The binder covers a mixed surface on 50S ribosomal protein L23, here from a termite gut metagenome. Nonpolar side chains from a helix and a neighbouring strand form a patch, bordered by loops that carry both charged and hydrophobic residues.

Target sequence: MEYTTAPLRKVISPKETLKNLPIGVEYEILAKDIKSNVLRSMKTQLEREFDMKFKVSEAGLVDRTKVTRLK

Starting antibody Fv: VH: EVQLLESGPGLVKPSQTLSLTCTVSGGNILYAPISWSWIRQHPGKGLEWIGYIYMGVFRAYNPSLKSRVAMSVDTSKNQFSLTLSSVTAADTAVYYCARKLTQKRYFDIWGQGTLVTVSS VL: DIQMTQSPSSLSASVGDRVTIACRASQSIEDKLNWYQQKPGKAPKLLIYAASNLASGVPSRFSGSGSGTDFTLTISSVRPEDFATYFCQQYYTVPYTFGQGTKVDIK

Modelled complex:
């Protein structure tokens, strides 16, 4: 099936981006871009709605969060 | 058609920070799930993946470089950038920016490359 | 990290020869392997993705095979424009890693 972007918007939402992450890649997100509480909320929503699992952890630095899609 | 062009100084002194910028034309840097990537090639050696930034905010780095590397986007200029701190002669390489489609998992569009030499 | 080892490091071939390049992964990567061609002074160009799929616009004389740890790129009948260095690259896990390259010289 062909991958497509939304025709009227050229940018997809952070939640939709998280939904499309490749499995097994650890991403680093700066807090100024997306706060860890927001990422945890997105994780909970996606895990509830779909057969997905994410690991969300804060790095030793307070300015960033790590996210890995597990399934 | 999407095109990528690297820019930055060709010569950097040891212990300083290397900074490179990739200008994207013919497309928007925040389109689709595209990972905007940096890859380098040492003289006479193979290619090394440095990292990428996905949708402007999700950063993945080679663990061998993660303590020294940072990436960012400037959406107003349609550019993404690489910084590599505390450089040594071992960081001398041709630096490429490249586009990776997340679902396809390969680097389909590459810049022309820019040589960065780390020398006293 | 998954190490990718190519053999041979270099070879010479005459036009019309069959050329075979091997790539070995230090652990199973399933079929998650790409092949790139790089000509002097140019960026790499994708040839094969997912071990055996020909990229758009790549001549049918190129083919890829293998899975697990052992992979092969084959040029069935070498042409003068195939003078280049060839790299395998795994995308099974990060960091993405490349083989050291195989230089093909045309006699």
């Amino acid at each position: 099936m062909e991958y497509t972007t939304a025709p009227l918007r050229k940018v997809i939402s952070p939640k939709e981006t998280l939904k499309n992450l490749p499995i097994g890649v650890e991403y680093e997100i700066l807090a100024k871009d997306i706060k860890s509480n927001v990422l945890r909320s997105m994780k909970t929503q996606l895990e509830r709605e779909f057969d997905m699992k994410f690991k969300v952890s804060e790095a030793g630095l307070v300015d960033r969060t790590k996210v890995t899609r597990l399934k | 058609e999407v095109q990528l062009l690297e820019s930055g100084p060709g010569l950097v002194k040891p212990s300083q920070t290397l900074s490179l910028t990739c200008t994207v034309s013919g497309g928007n840097i925040l389109y689709a799930p595209i990972s905007w990537s940096w890859i380098r090639q040492h003289p006479g050696k193979g290619l090394e993946w440095i990292g990428y930034i996905y949708m402007g905010v999700f950063r993945a780095y080679n663990p061998s470089l993660k303590s020294r590397v940072a990436m960012s986007v400037d959406t107003s200029k349609n550019q993404f950038s690489l910084t590599l701190s505390s450089v040594t002669a071992a960081d001398t390489a041709v630096y490429y920016c490249a586009r990776k489609l997340t679902q396809k998992r390969y680097f389909d569009i590459w810049g022309q490359g820019t040589l960065v030499t780390v020398s006293s | 990290d998954i190490q990718m080892t190519q053999s041979p490091s270099s070879l010479s071939a005459s036009v019309g020869d069959r050329v075979t390049i091997a790539c070995r992964a230090s652990q199973s990567i399933e079929d998650k392997l790409n092949w790139y061609q790089q000509k002097p002074g140019k960026a790499p160009k994708l040839l094969i993705y997912a071990a055996s799929n020909l990229a758009s616009g790549v001549p049918s004389r190129f083919s890829g095979s293998g899975s697990g740890t052992d992979f092969t790129l084959t040029i069935s009948s070498v042409r003068p424009e195939d003078f280049a260095t060839y790299f395998c690259q795994q995308y099974y896990t990060v960091p993405y890693t490349f083989g050291q390259g195989t230089k093909v010289d045309i006699k």

Binder residues take the prefix H: for the heavy chain or L: for the light chain, and target residues have no prefix. Numbering runs sequentially along each chain and follows no antibody scheme. All structures, and all effects on binding, are computed rather than measured. Each trial modifies and is compared with the reference, the best design so far.

## Trial 1

What do H:A32T, H:V57H and H:A60M do to the starting design?

Prediction: They are very harmful. In the reference, H:A32 grazes Y3 and T5, H:V57 rests against D33, and H:A60 against Y27. The variant cannot be placed reliably on the target. All three side chains grow, so crowding is a possible cause.

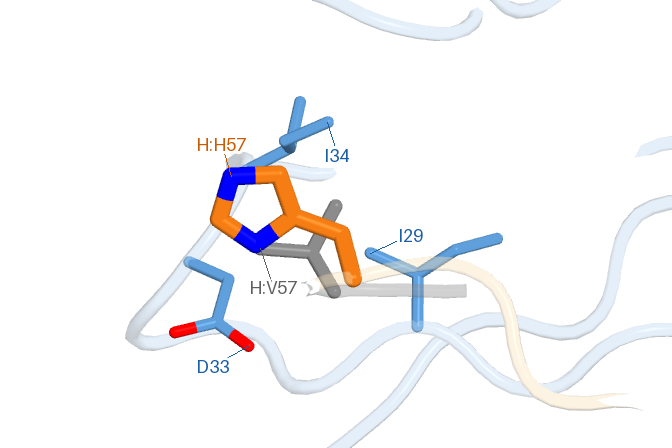
H:V57H near I29, D33 and I34, with the old side chain gray, the new one orange and target residues blue. Throughout, dashed lines are the polar contacts of just the one model drawn; the text counts only contacts that most of the models share.

## Trial 2

How does the pair H:L30I and H:A60N fare?

Prediction: Affinity is lower. H:N60 keeps the contact with Y27 and adds a hydrogen bond to the E26 backbone, but H:I30 loosens against V11 and H:T102 leaves P22. The new bond may not repay the lost packing.

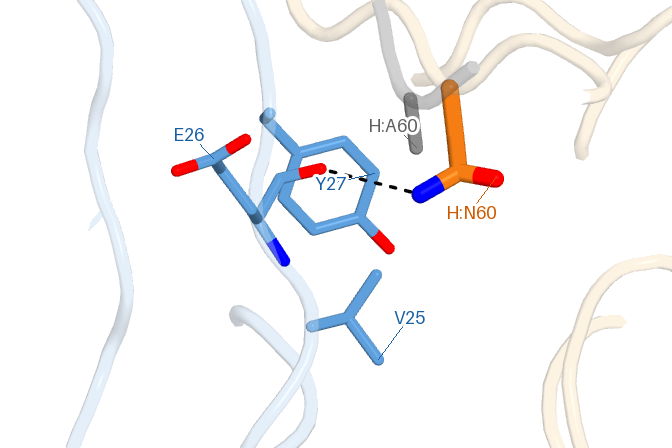
H:A60N beside V25, E26 and Y27.

## Trial 3

What if H:A60N comes with H:Y31H and H:A32L?

Prediction: The modelled interface deteriorates. H:N60 again bonds to the E26 backbone. Neither side chain at H:31 makes a lasting contact, H:L32 loses alanine's light touch on Y3 and T5, and the binder shifts on the target. No single change can be blamed.

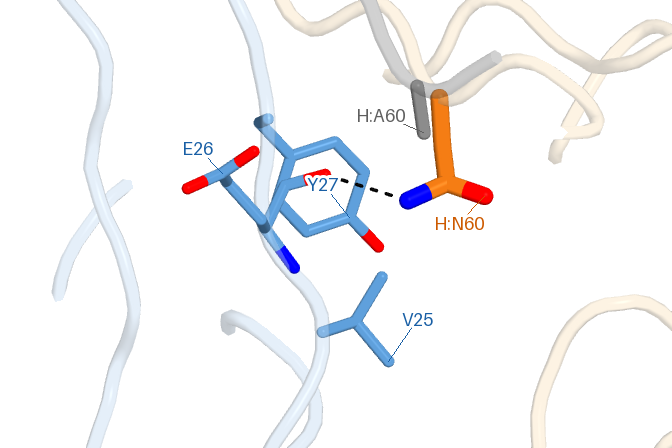
H:A60N with V25, E26 and Y27.

## Trial 4

What follows from H:A32L with H:Y54S?

Prediction: A much weaker binder is expected, and no dependable bound arrangement emerges. The H:Y54 ring in CDR-H2 lies against L21 and Y27 in the reference. Small, polar serine probably cannot cover that surface, though the larger residue at H:32 may also contribute.

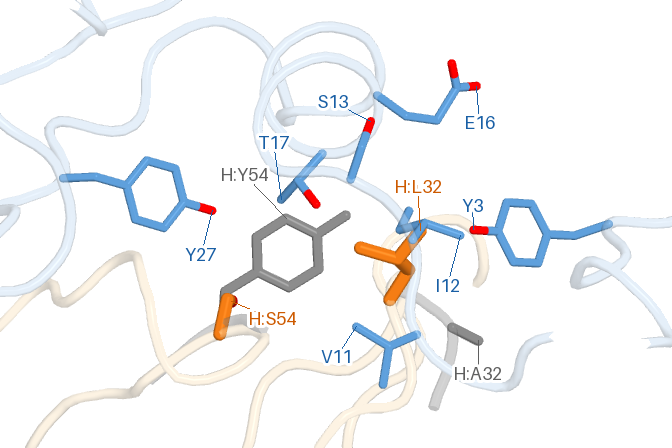
H:A32L and H:Y54S laid onto the reference pose, near Y3, V11, I12, T17 and Y27.

## Trial 5

How does binding respond to H:F58K and H:R59Q?

Prediction: The pair is strongly deleterious. In the reference, H:F58 nestles among T17, L18, L21, Y27 and I29, while H:R59 forms a backbone hydrogen bond with E28 and a salt bridge with D33. Putting a charge into the nonpolar patch while removing one beside D33 plausibly explains why the variant finds no convincing fit.

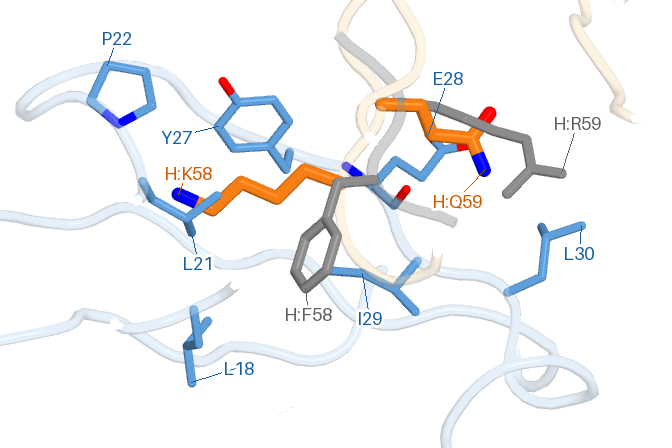
H:F58K and H:R59Q laid onto the reference pose, near L18, L21, Y27, E28 and I29.

## Trial 6

What happens with H:N28Y, H:L30I and H:S35A, all in CDR-H1?

Prediction: Together they are helpful, and all three pass into the new reference. H:Y28 brushes P7, where asparagine has no stable contact. H:I30 lets go of V11, and H:35 stays out of contact. These small differences do not explain the gain, although the unchanged H:Y31 now lies against L8, K10 and V11, suggesting that the loop settles differently.

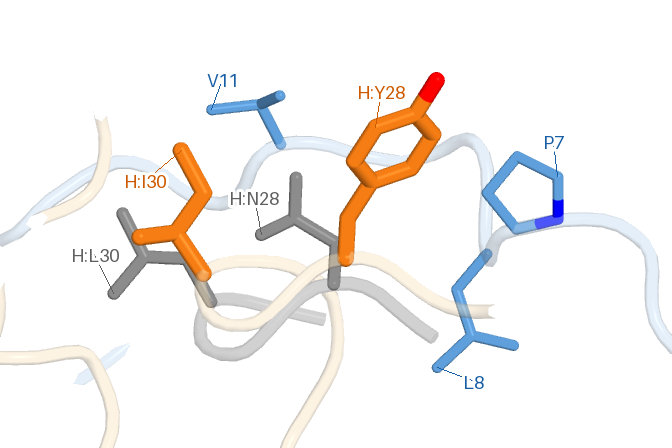
H:L30I and H:N28Y near P7, L8 and V11.

## Trial 7

Where do H:Y28V, H:Y31R and H:F58L lead?

Prediction: The set is roughly neutral, and the reference stays. H:V28 loses the touch on P7, and H:R31 trades packing on L8, K10 and V11 for a hydrogen bond to the D33 backbone. H:L58 retains phenylalanine's partners except L18, which suggests that another sizeable hydrophobic residue can serve here.

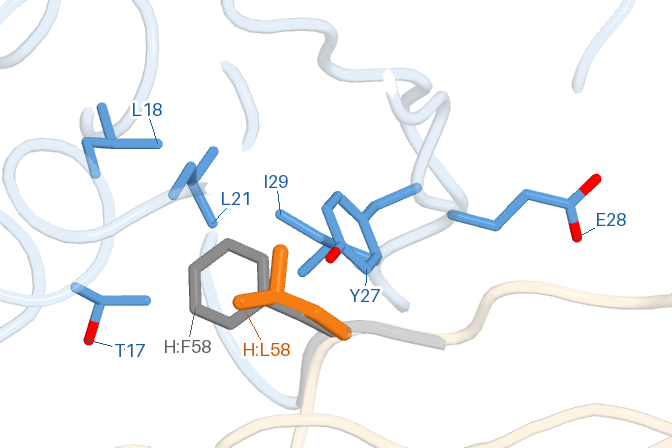
H:F58L among T17, L18, L21, Y27 and I29.

## Trial 8

What is the effect of H:Y54V, H:V57L and L:V94I?

Prediction: Affinity is far lower, with no trustworthy placement of the binder. In the reference, H:Y54 meets L21, H:V57 meets D33 and I34, and L:V94 in CDR-L3 meets V25. Every replacement is hydrophobic, so size and shape probably matter as well as nonpolar character.

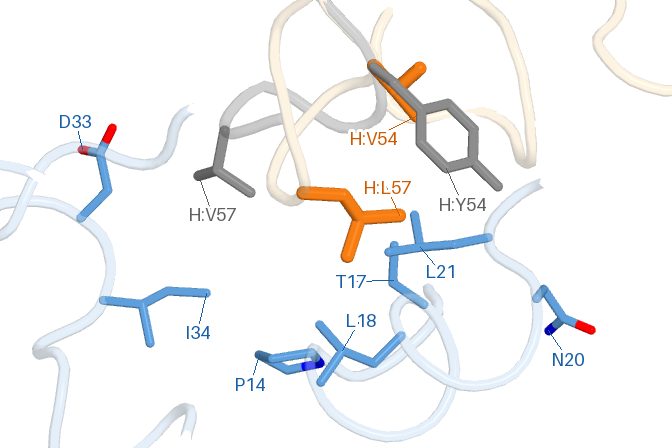
H:V57L and H:Y54V laid onto the reference pose, near T17, L21, D33 and I34.

## Trial 9

How do H:Y31F, H:Y52I and L:S56V compare with the reference?

Prediction: A weaker binder is expected. H:I52 cannot make tyrosine's hydrogen bond to Y27 and only skims that ring. H:F31 loses L8, K10 and V11, while L:56 stays off the target. A new salt bridge from framework residue H:K66 to E28 apparently does not compensate.

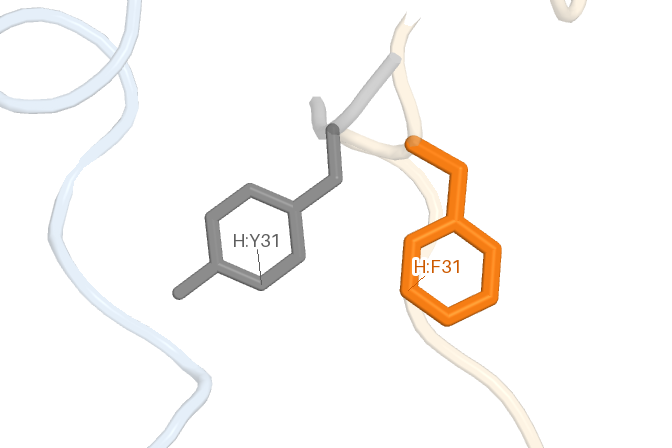
H:Y31F with the old binder laid onto the new pose and no target residue close enough to draw.

## Trial 10

What comes of H:Y31L, H:Y52W and H:Y54W?

Prediction: The combination is highly deleterious, leaving the binding position uncertain. Three contacting tyrosines go at once: H:Y31 on the loop around K10, H:Y52 on Y27 and H:Y54 on L21. Tryptophan remains aromatic, but it lacks the hydroxyl and may be too bulky here.

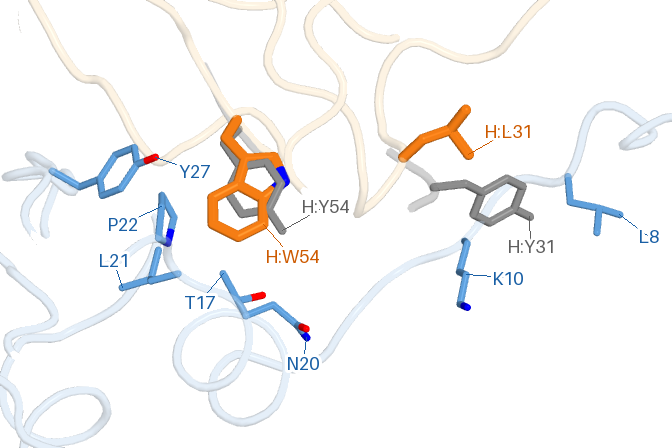
H:Y31L and H:Y54W with L8, K10, T17, L21 and Y27.

## Trial 11

What does H:R59Q do alongside H:G56N?

Prediction: The pair is harmful. H:Q59 keeps the backbone hydrogen bond with E28 but loses the packing on L30 and the salt bridge to D33. H:N56 gives up glycine's faint contact with D33, and the binder shifts. Arginine's length and charge seem to add something that backbone pairing cannot, though losing glycine may also strain the loop.

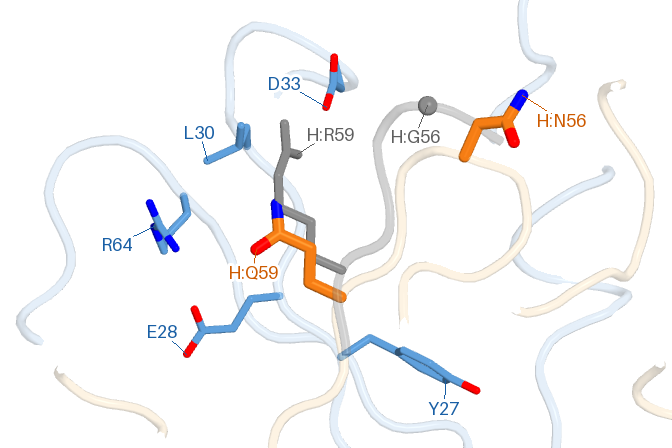
H:R59Q and H:G56N near E28, L30 and D33.

## Trial 12

How does the design respond to H:F58T, L:S56R and L:V94E?

Prediction: It is expected to be a far weaker binder, and it has no well-defined bound position. Threonine is probably too small to fill the hollow that H:F58 occupies between helix and strand, and L:E94 brings a charge to where valine meets nonpolar V25. L:S56 has no lasting contact to lose.

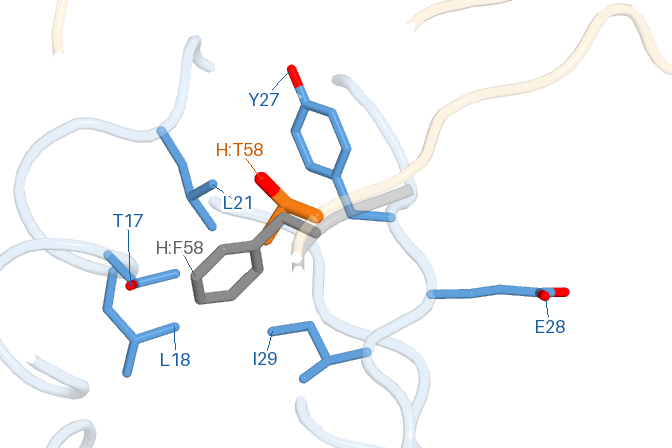
H:F58T among T17, L18, L21, Y27 and I29.

## Trial 13

What about H:P33A, H:Y52L and H:G56M?

Prediction: Affinity is lower. H:L52 loses the hydrogen bond and most of the packing with Y27, echoing isoleucine in trial 9, and H:K66 again pairs with E28. H:M56 loses the slight contact with D33, and H:33 has no firm contact before or after. The repeated pattern points to H:Y52 without isolating it.

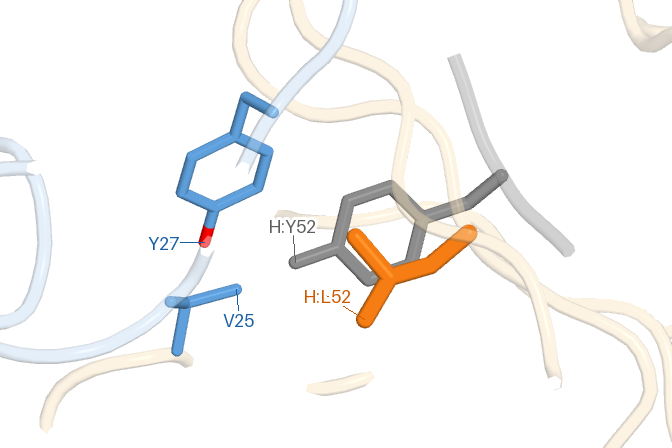
H:Y52L beside V25 and Y27.

## Trial 14

What results from H:Y28P with H:T102I?

Prediction: The modelled interface improves, and this variant becomes the reference. H:P28 settles against R9, replacing tyrosine's glancing contact with P7. In CDR-H3, H:I102 packs against P22, which threonine does not hold in the previous reference, and H:F58 now also reaches I34. Isoleucine suits the nonpolar ring of P22, and proline may stiffen CDR-H1, but their contributions cannot be separated.

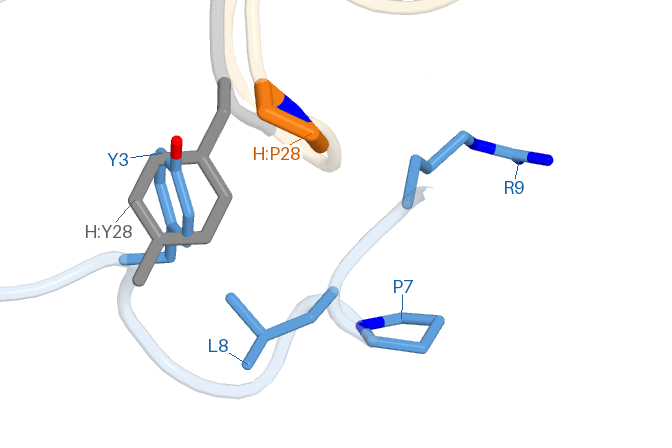
H:Y28P near Y3, P7, L8 and R9.

## Trial 15

How do H:P28Y, H:I29L and H:A60N play out?

Prediction: They are very harmful. H:Y28 exchanges R9 for P7, H:29 remains out of contact, and H:N60 bonds to the E26 backbone while still touching Y27. Elsewhere, H:K66 switches from E26 to E28, H:F58 trades I34 for V67, and L:V94 leaves V25. As in trials 2 and 3, asparagine's extra bond may come at a cost to the surrounding fit.

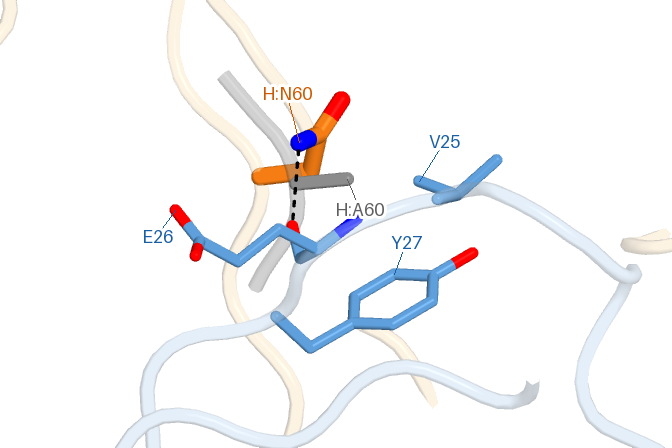
H:A60N next to V25, E26 and Y27.

## Trial 16

What do H:A32R and L:V94H bring?

Prediction: The modelled interface deteriorates. H:A32 sits against I12 in the reference, and arginine loses that contact, perhaps because a long, charged side chain suits the spot poorly. L:H94 still meets V25, though its more polar ring may share the blame.

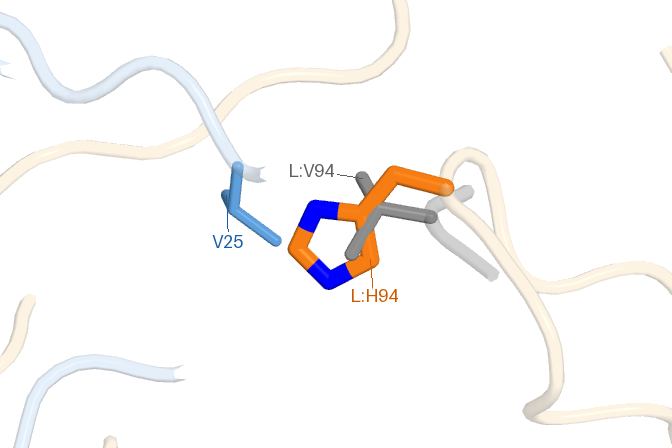
L:V94H beside V25.

## The resulting design

The best design is the one from trial 14, which differs from the start by H:N28P, H:L30I, H:S35A and H:T102I. It is expected to be a much stronger binder than the starting Fv, and its interface is modelled with moderate confidence.

Final sequence: VH: EVQLLESGPGLVKPSQTLSLTCTVSGGPIIYAPIAWSWIRQHPGKGLEWIGYIYMGVFRAYNPSLKSRVAMSVDTSKNQFSLTLSSVTAADTAVYYCARKLIQKRYFDIWGQGTLVTVSS VL: DIQMTQSPSSLSASVGDRVTIACRASQSIEDKLNWYQQKPGKAPKLLIYAASNLASGVPSRFSGSGSGTDFTLTISSVRPEDFATYFCQQYYTVPYTFGQGTKVDIK

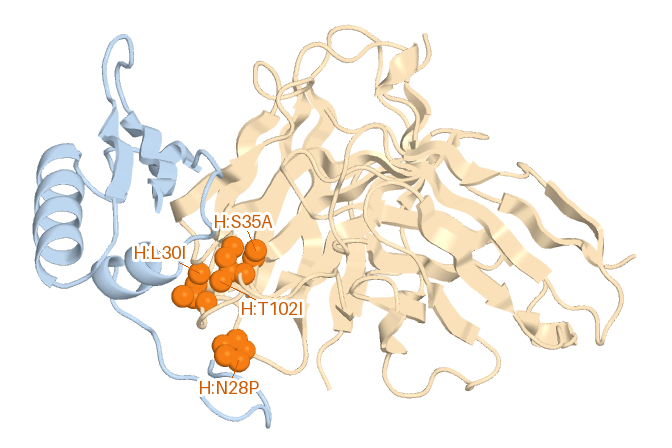
The whole final complex, with the target pale blue, the binder pale orange and side chains that differ from the start as orange spheres.

## What this target wants

The predictions favor an interface centred on CDR-H2. That means a sizeable hydrophobic residue at H:58 between helix and strand, tyrosine at H:52 to bond with Y27, and tyrosine at H:54 over T17 and L21. Arginine at H:59 pairs with the E28 backbone while reaching D33. Around this core, they favor nonpolar contacts: H:P28 on R9, H:A32 on I12, H:I102 on P22 and L:V94 on V25.

They disfavor charged or small polar residues at H:58, aliphatic replacements for H:Y52, and larger side chains at H:32, H:56, H:57, H:60 and L:94, even when a new hydrogen bond appears. Because every trial combines changes, each of these preferences is an inference from how groups of changes fare.